The target is a leucine-rich repeat-containing domain protein from Strongyloidea.

Target sequence: MASRIADAAQTCEFKASLGIRGDLASSSCELRISKLVNLEYLELGDNRIKKIENLDTNCNIVRLFLGANQIRKIENLDNLKKIEVLSLPANAITVVEGVSSLSTLREIYLAQNGVQSTSGLENLSNLEILDFNYNRLNKVQGIRHLKKLTDFWAKNNKLEDWQVFDELVELPYLNLVYLENNPFSEVQDYRAKAIRLLPQITRLDSTQCRDPSLLKAPVLV

Starting minibinder sequence: MLTIEPIDDAAYEVEILRDGEPVGRTLRLDDSQLEFYLRHAEDLYPDDPAVVEVVRAASARLLNSRVLDGRRRVVPARVGDYVLLIRRR

Computed backbone of the complex, before any changes:
């Protein structure tokens, strides 16, 4: 019962550095986040939050960081009309949902959750970074429309089939890809084959695979 | 973090010093966590523009090191009294 964002917000001053833009700095004991209507940055990592809620008045949030909590469902974010960064690593999310109204998103971080599917991103055409590291993906579908994507991170998943490359090759600005530690990446020629299948990228699994100065304009990051 | 295995491959340590004294704790980051850290310095240090500057300097140095070779095990950056060290383990 004491795991709601509102309850966590009242105790944030004891547990986490709260990055705030706007009026917050006046008082730590009586502040409720809902009163901080000018807030552009909210960091509530490591607060045992179980449910995203009570952000209805914080419509100016540009960056929301909720990592290392106990969140199971992405919800109650529809009023964040300016949001660009949503970071939820190390939670218990299994489905990407509740983001369809967040068309301004540029970056989503979902590392270390239990996500099994890449569906739910249909309206997020402005995404530049998509992080699924350490999840349970066994296929990748429905991301071909993410034409601004520069980063696709999905290391340590369950990807066996090479079909993910059919999606990724359609992304003209894709530049940095993490796909190591998946079943398909265990074969001897994985790196050479992945590089050949993705002519637009310059980095695969931390390591440069092409000289960025030799690539043409549509692969700029 | 309760349901997540530890990240075995934390390849980097990030340390910030001011006049030789630690500023905050040493961070242990894997490759993608380091990418996040370097991109979001303004969000991580909202009240400390000098720290933001040294993180940005470190980001530029790390990018050049990755492009040129990768032989460096420590990437230092200095702005004023601040030194940021990225150590490859």
């Amino acid at each position: 019962m004491a795991s709601r964002i509102a309850d966590a917000a009242q105790t944030c001053e004891f547990k986490a550095s709260l990055g705030i833009r706007g009026d917050l700095a006046s008082s730590s004991c009586e502040l409720r986040i809902s009163k901080l209507v000018n807030l552009e940055y909210l960091e509530l990592g490591d607060n045992r939050i179980k449910k995203i809620e009570n952000l209805d008045t914080n419509c100016n949030i540009v960056r929301l960081f909720l990592g290392a909590n106990q969140i199971r469902k992405i919800e109650n974010l529809d009023n964040l009309k300016k949001i660009e960064v949503l970071s939820l690593p190390a939670n218990a999310i299994t489905v990407v949902e509740g983001v369809s109204s967040l068309s301004t998103l540029r970056e989503i971080y979902l590392a270390q959750n239990g996500v099994q599917s890449t569906s739910g991103l249909e309206n997020l055409s402005n995404l530049e970074i998509l992080d699924f590291n350490y999840n349970r993906l066994n296929k990748v579908q429905g991301i071909r429309h993410l034409k601004k994507l520069t980063d696709f991170w999905a290391k340590n998943n369950k990807l066996e089939d090479w079909q993910v490359f059919d999606e990724l090759v359609e992304l003209p600005y894709l530049n940095l890809v993490y796909l190591e530690n998946n079943p398909f990446s265990e074969v001897q020629d994985y790196r050479a084959k992945a590089i050949r299948l993705l002519p637009q990228i310059t980095r695969l699994d931390s390591t440069q695979c092409r000289d960025p100065s030799l690539l043409k304009a549509p692969v700029l990051v | 973090m309760l349901t997540i295995e530890p990240i075995d491959d934390a390849a980097y340590e990030v340390e910030i010093l001011r006049d030789g004294e630690p500023v905050g704790r040493t961070l242990r980051l894997d490759d993608s966590q380091l990418e996040f850290y370097l991109r979001h310095a303004e969000d991580l240090y909202p009240d400390d523009p000098a720290v933001v500057e040294v993180v940005r300097a470190a980001s530029a140095r790390l990018l050049n090191s990755r492009v040129l070779d990768g032989r460096r095990r420590v990437v230092p950056a200095r702005v004023g009294d601040y030194v940021l060290l990225i150590r490859r383990r």

Nothing here is measured in a lab: every structure and every outcome is a computed prediction.

Trial 1. Is the variant with L to P at position 2 and I to V at position 7 worth pursuing for binding?

Result: Yes, it is predicted to bind better than the start and becomes the incumbent, the design that later edits build on. Binder L2 has no stable contact, whereas P2 rests against target E43 and F65. Binder V7, like I7, lies against target Q112 and Y134. The proline's added packing may explain the gain, though neither edit is tested alone.

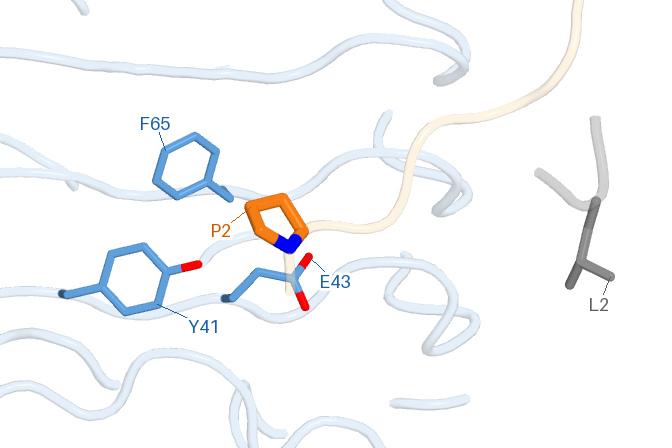
L to P at position 2 beside target Y41, E43 and F65, with the old side chain gray, the new one orange and target residues blue. Only one of the repeated predictions is pictured each time, with dashes for its possible hydrogen bonds; the text counts only contacts that most of the models share.

Trial 2. Evaluate E to D at position 5, F to W at 36, D to N at 43 and P to D at 46: better binder, worse binder, or equivalent?

Result: A far worse binder, by prediction. The variant cannot be reliably placed on the target. In the incumbent's first helix, F36 meets target F65 and Y109, and D43 forms salt bridges with target R4 and R63. A bulkier ring or the lost charge could be responsible.

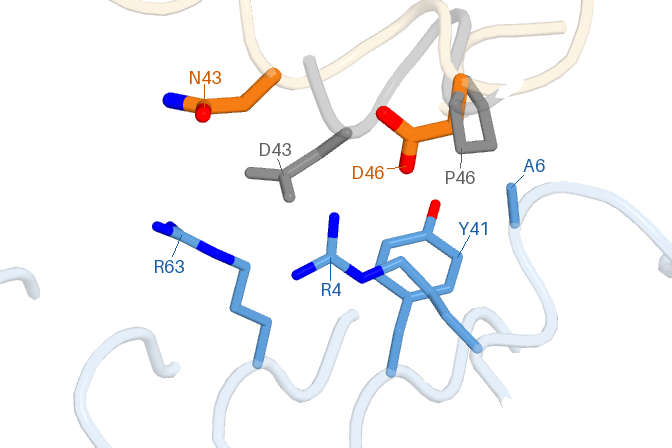
D to N at position 43 and P to D at 46, with target R4, A6, Y41 and R63.

Trial 3. Would the variant with E to P at position 5 and A to G at 58 bind better or worse than the incumbent?

Result: Far better in the prediction, and both edits carry forward. Binder E5 lies against target A68 and A90, while P5 meets P89 and A90. Proline may suit this nonpolar patch and stiffen the binder's loop. Position 58, in the second helix, has no lasting contact either way, but its share is not isolated.

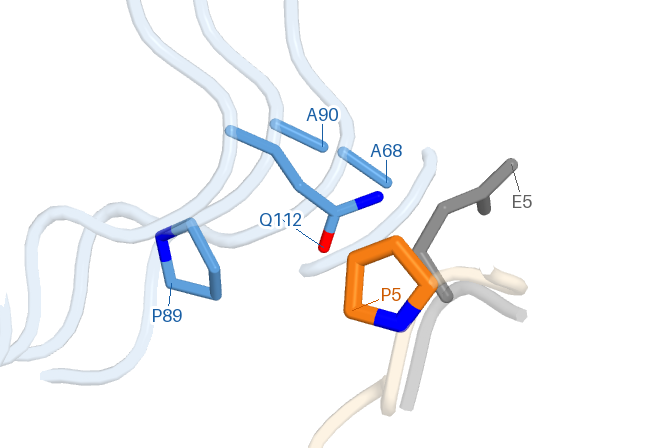
E to P at position 5, with target A68, P89, A90 and Q112.

Trial 4. Would Q to V at position 33 and L to V at 68 leave the design binding any differently from the incumbent?

Result: Yes, it is expected to bind far more weakly. No trustworthy bound arrangement emerges. In the incumbent, Q33 only grazes target Q112, and L68 brushes target R203, S206 and T207. Such light contacts do not explain so large a loss.

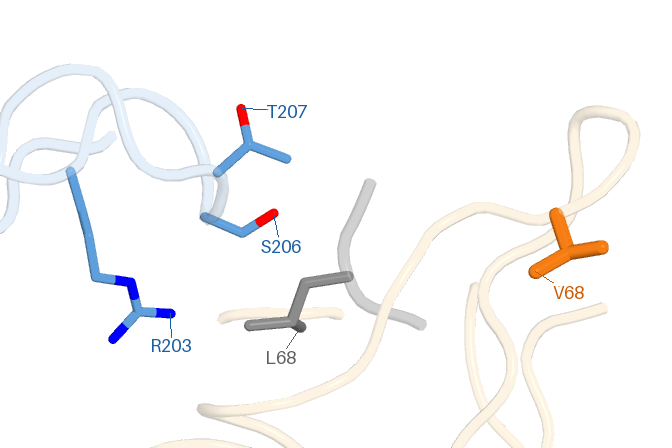
L to V at position 68, with target R203, S206 and T207.

Trial 5. Is the variant with D to Q at position 30 and D to E at 69 worth pursuing for binding?

Result: No, its predicted binding is worse. Binder D30 has a salt bridge to target K155 and a hydrogen bond to Y134; neutral Q30 makes only a hydrogen bond to K155. Binder E69 also loses the contact D69 has with target T207. Either loop change could account for the decline.

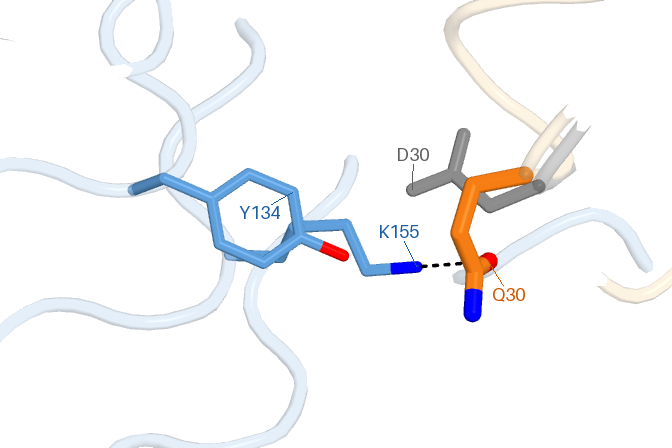
D to Q at position 30, with target Y134 and K155.

Trial 6. Evaluate D to P at position 8 and R to V at 28: better binder, worse binder, or equivalent?

Result: About equivalent as computed, so the incumbent stays. Binder P8 gains contact with target Y134, while strand position 28 has no regular partner before or after. An extra contact need not improve a design.

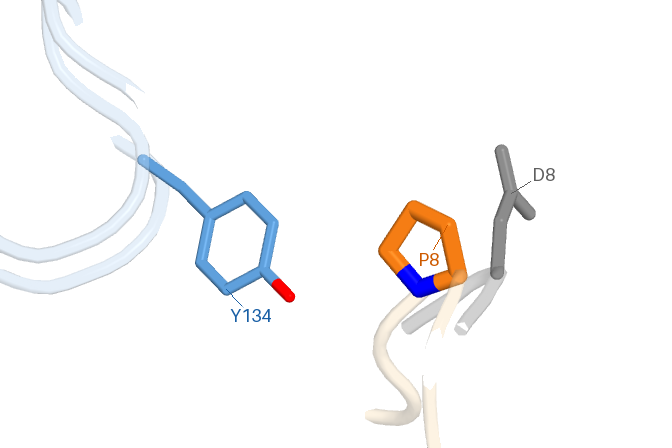
D to P at position 8, with target Y134.

Trial 7. Would the variant with Q to R at position 33, E to Y at 35, F to A at 36 and L to V at 68 bind better or worse than the incumbent?

Result: Far worse, according to the prediction. Its placement is uncertain. Tyrosine cannot keep binder E35's salt bridge to target R203, and alanine lacks the ring that binder F36 sets against target F65 and Y109. Both are plausible costs, but positions 33 and 68 also change, as in trial 4.

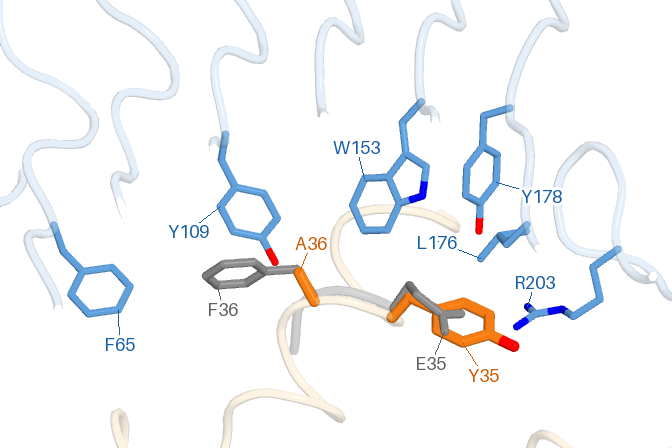
E to Y at position 35 and F to A at 36, with target F65, Y109, W153, L176 and R203.

Trial 8. Would V to Y at position 7 and D to Y at 43 leave the design binding any differently?

Result: Yes, more weakly, as modelled. Binder Y7 keeps the contacts with target Q112 and Y134, although binder D30 loses its hydrogen bond to Y134. Binder Y43 still meets target Y41 and R63, but a hydrogen bond replaces the salt bridge to R63, suggesting that negative charge helps here.

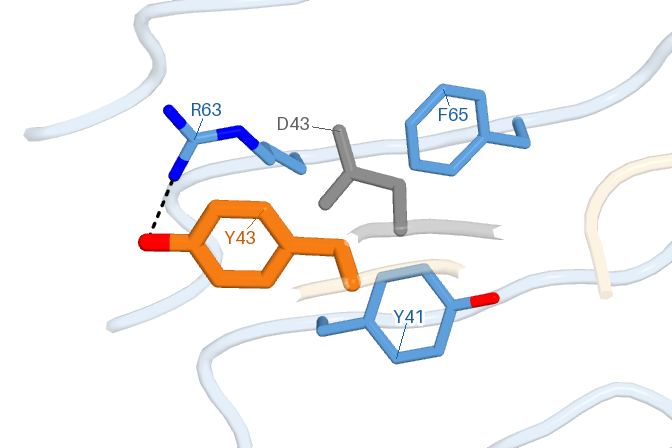
D to Y at position 43, with target Y41, R63 and F65.

Trial 9. Is the variant with M to R at position 1 and L to Q at 63 worth pursuing?

Result: Not for binding, which is predicted to be essentially unchanged, so neither edit is kept. Binder position 1 only skims the target near E43 in either form. Binder Q63 gives up L63's packing against target R203, while binder D31 switches its salt bridge from target K155 to R203, perhaps compensating.

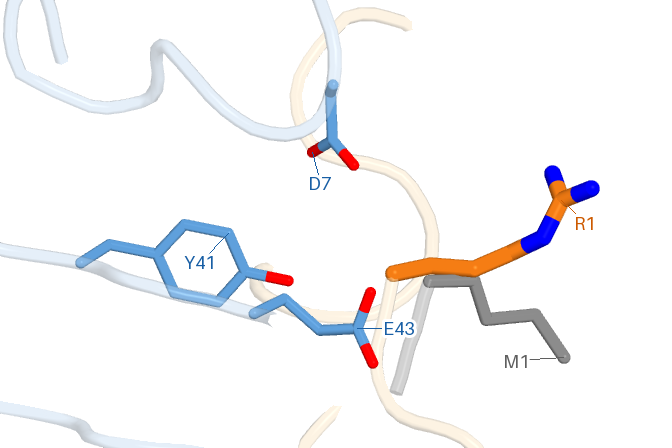
M to R at position 1, with target D7, Y41 and E43.

Trial 10. Evaluate D to N at position 31, E to Y at 35, L to F at 63 and L to A at 68: better binder, worse binder, or equivalent?

Result: A worse binder in the prediction. Binder N31 hydrogen-bonds to target K155, E180 and S206, and binder Y35 stays against target W153 and L176. However, the salt bridges from binder positions 31, 35 and 39 to target K155, R203 and D151, respectively, disappear. Their loss may outweigh the new hydrogen bonds.

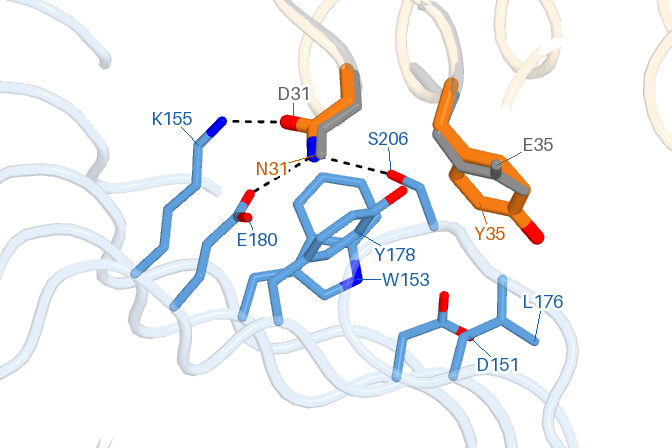
D to N at position 31 and E to Y at 35, with target W153, K155, L176, E180 and S206.

Trial 11. Would the variant with V to R at position 7 and D to A at 31 bind better or worse than the incumbent?

Result: Worse, as computed. Binder R7 adds a hydrogen bond to target Q112, though binder P6 loses its own. Binder A31 still touches target Y178 but lacks D31's salt bridge to target K155 and contact with S206. Alanine may be too small and nonpolar for this spot.

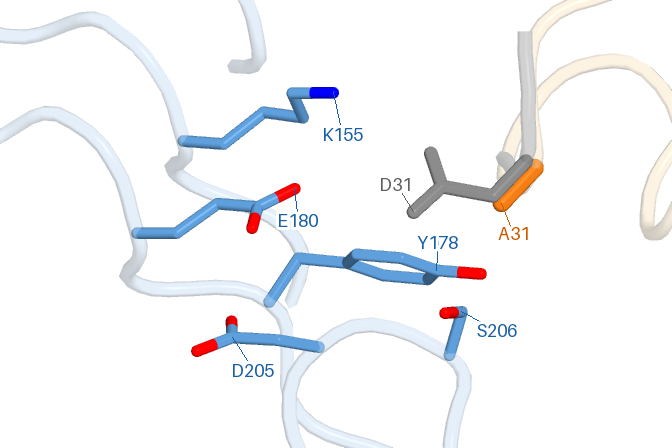
D to A at position 31, with target K155, Y178 and S206.

Trial 12. Would P to N at position 5, V to N at 7, R to V at 39 and H to V at 40 leave the design binding any differently?

Result: Yes, predicted binding is far weaker. No dependable complex emerges. Valine can reproduce neither binder R39's salt bridge to target D151 nor binder H40's hydrogen bonds to target E107 and Y109. The polar asparagines may also disrupt the loop's packing.

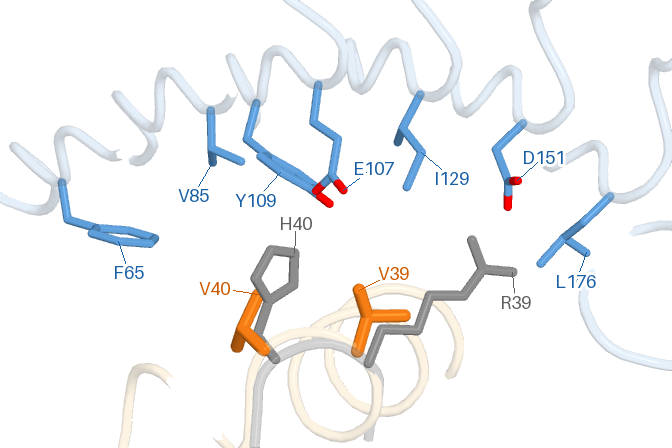
R to V at position 39 and H to V at 40, with target V85, E107, Y109 and D151.

Trial 13. Is the variant with E to M at position 35, E to R at 42, L to D at 63 and L to A at 68 worth pursuing for binding?

Result: Yes, it is expected to bind better and becomes the incumbent. Binder M35 keeps contact with target W153 but loses L176 and R203. Binder R42 sits near the like-charged target R63, and binder D63 and A68 make no persistent contact. Elsewhere, binder D9 takes over D31's salt bridge to target K155, and binder D31 and S32 gain hydrogen bonds to target Y178. These adjustments may drive the gain, but no single edit can be credited.

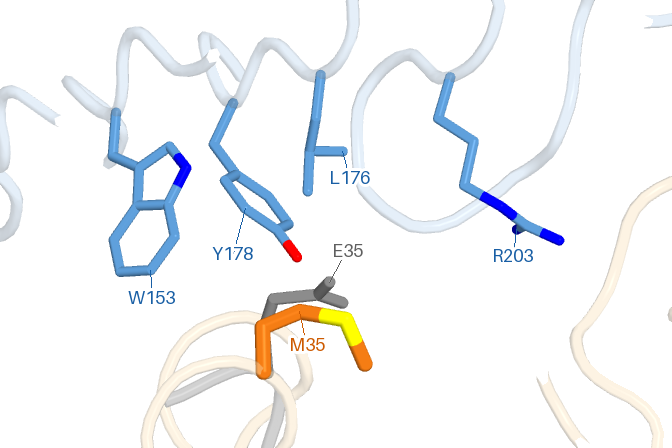
E to M at position 35, with target W153, L176, Y178 and R203.

Trial 14. Evaluate M to L at position 1, D to N at 31, R to K at 42 and D to E at 43: better binder, worse binder, or equivalent?

Result: A far worse binder, as modelled. Binder E43 keeps the salt bridge to target R63 but loses the backbone hydrogen bond to Y41. Binder N31 hydrogen-bonds to target K155, E180 and S206 instead of Y178, and binder S32 and G70 lose backbone hydrogen bonds. Together, even conservative edits appear to upset the fit.

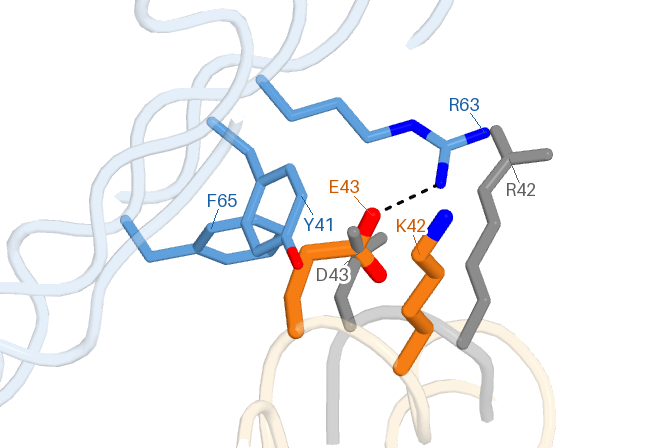
R to K at position 42 and D to E at 43, with target Y41, R63 and F65.

Trial 15. Would the variant with V to L at position 7, D to K at 31, R to E at 42 and G to K at 70 bind better or worse than the incumbent?

Result: Far worse, by prediction. Its position on the target is unresolved. Binder K31 would bring positive charge near target K155 and R203, and a lysine replacing binder G70 could disturb its backbone hydrogen bonds to target R203 and Q208.

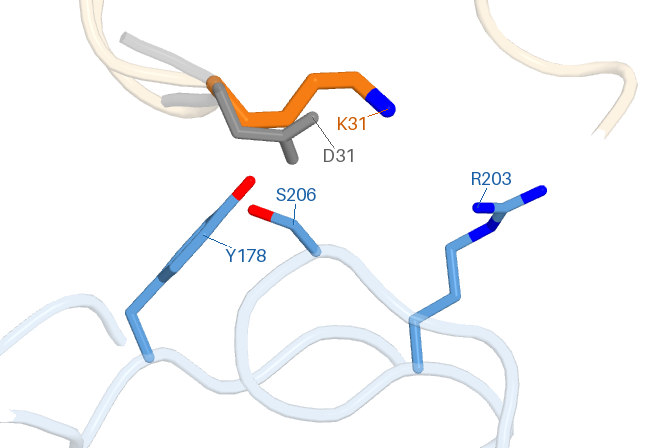
D to K at position 31, with target Y178, R203 and S206.

Trial 16. Would V to M at position 7, D to S at 31, H to R at 40 and G to D at 70 leave the design binding any differently?

Result: Yes, far more weakly in the prediction. The binder shifts on the target. Its R40 gains a salt bridge to target E107 but leaves V85, its S31 no longer reaches target S206, and its D70 loses the glycine's backbone bonds. New charge pairs apparently cannot offset the altered fit.

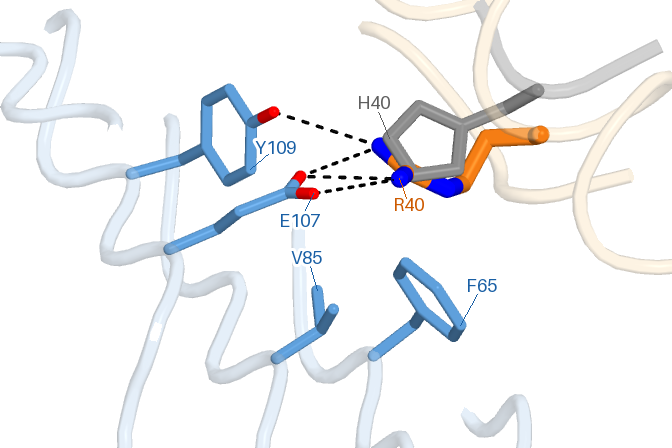
H to R at position 40, with target F65, V85, E107 and Y109.

Trial 17. Is the variant with R to L at position 66 and V to F at 67 worth pursuing for binding?

Result: No, its computed binding is worse. Neither loop position engages the target steadily, before or after. Binder S32 and G70 lose backbone hydrogen bonds to target Y178 and R203, respectively, so the effect may be indirect.

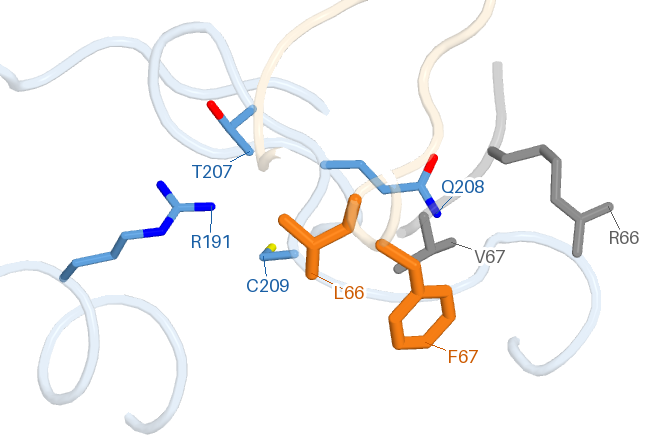
R to L at position 66 and V to F at 67, with target R191, T207, Q208 and C209.

The best design comes from trial 13, retains the edits of trials 1 and 3, and is predicted to bind far better than the start.

Final sequence: MPTIPPVDDAAYEVEILRDGEPVGRTLRLDDSQLMFYLRHARDLYPDDPAVVEVVRAGSARLDNSRVADGRRRVVPARVGDYVLLIRRR

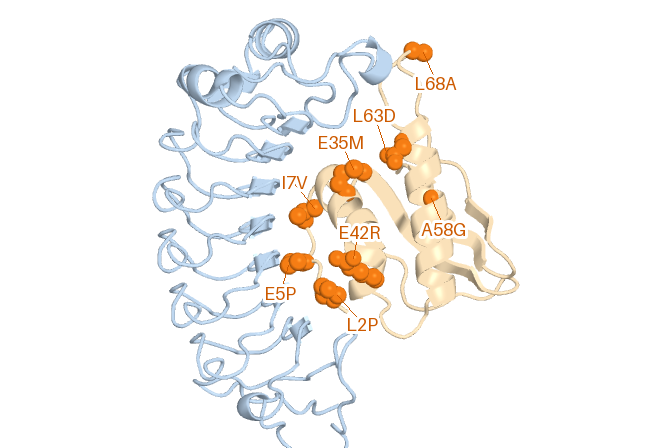
The final complex, with the target pale blue, the binder pale orange and side chains that differ from the start as orange spheres.

The predictions favor a binder whose first helix carries the interface along the target's strands. At one end, binder D31 and S32 offer short polar side chains near target Y178, and binder M35 gives target W153 a nonpolar partner. Farther along, aromatic binder F36 covers target F65 and Y109, positive binder R39 pairs with target E107 and E128, and binder H40 hydrogen-bonds to target E107 and Y109. The short, acidic binder D43 pairs with target R63.

In the binder's loops, the predictions favor prolines at positions 2 and 5, a compact nonpolar residue at 7, acids at 9 and 30 facing target K155, and glycine at 70. They disfavor variants that neutralize binder D30, replace its D31, Q33, F36, R39, H40, D43 or G70, or put large nonpolar side chains at both 66 and 67. Because every trial combines edits, each of these single-position preferences remains an inference.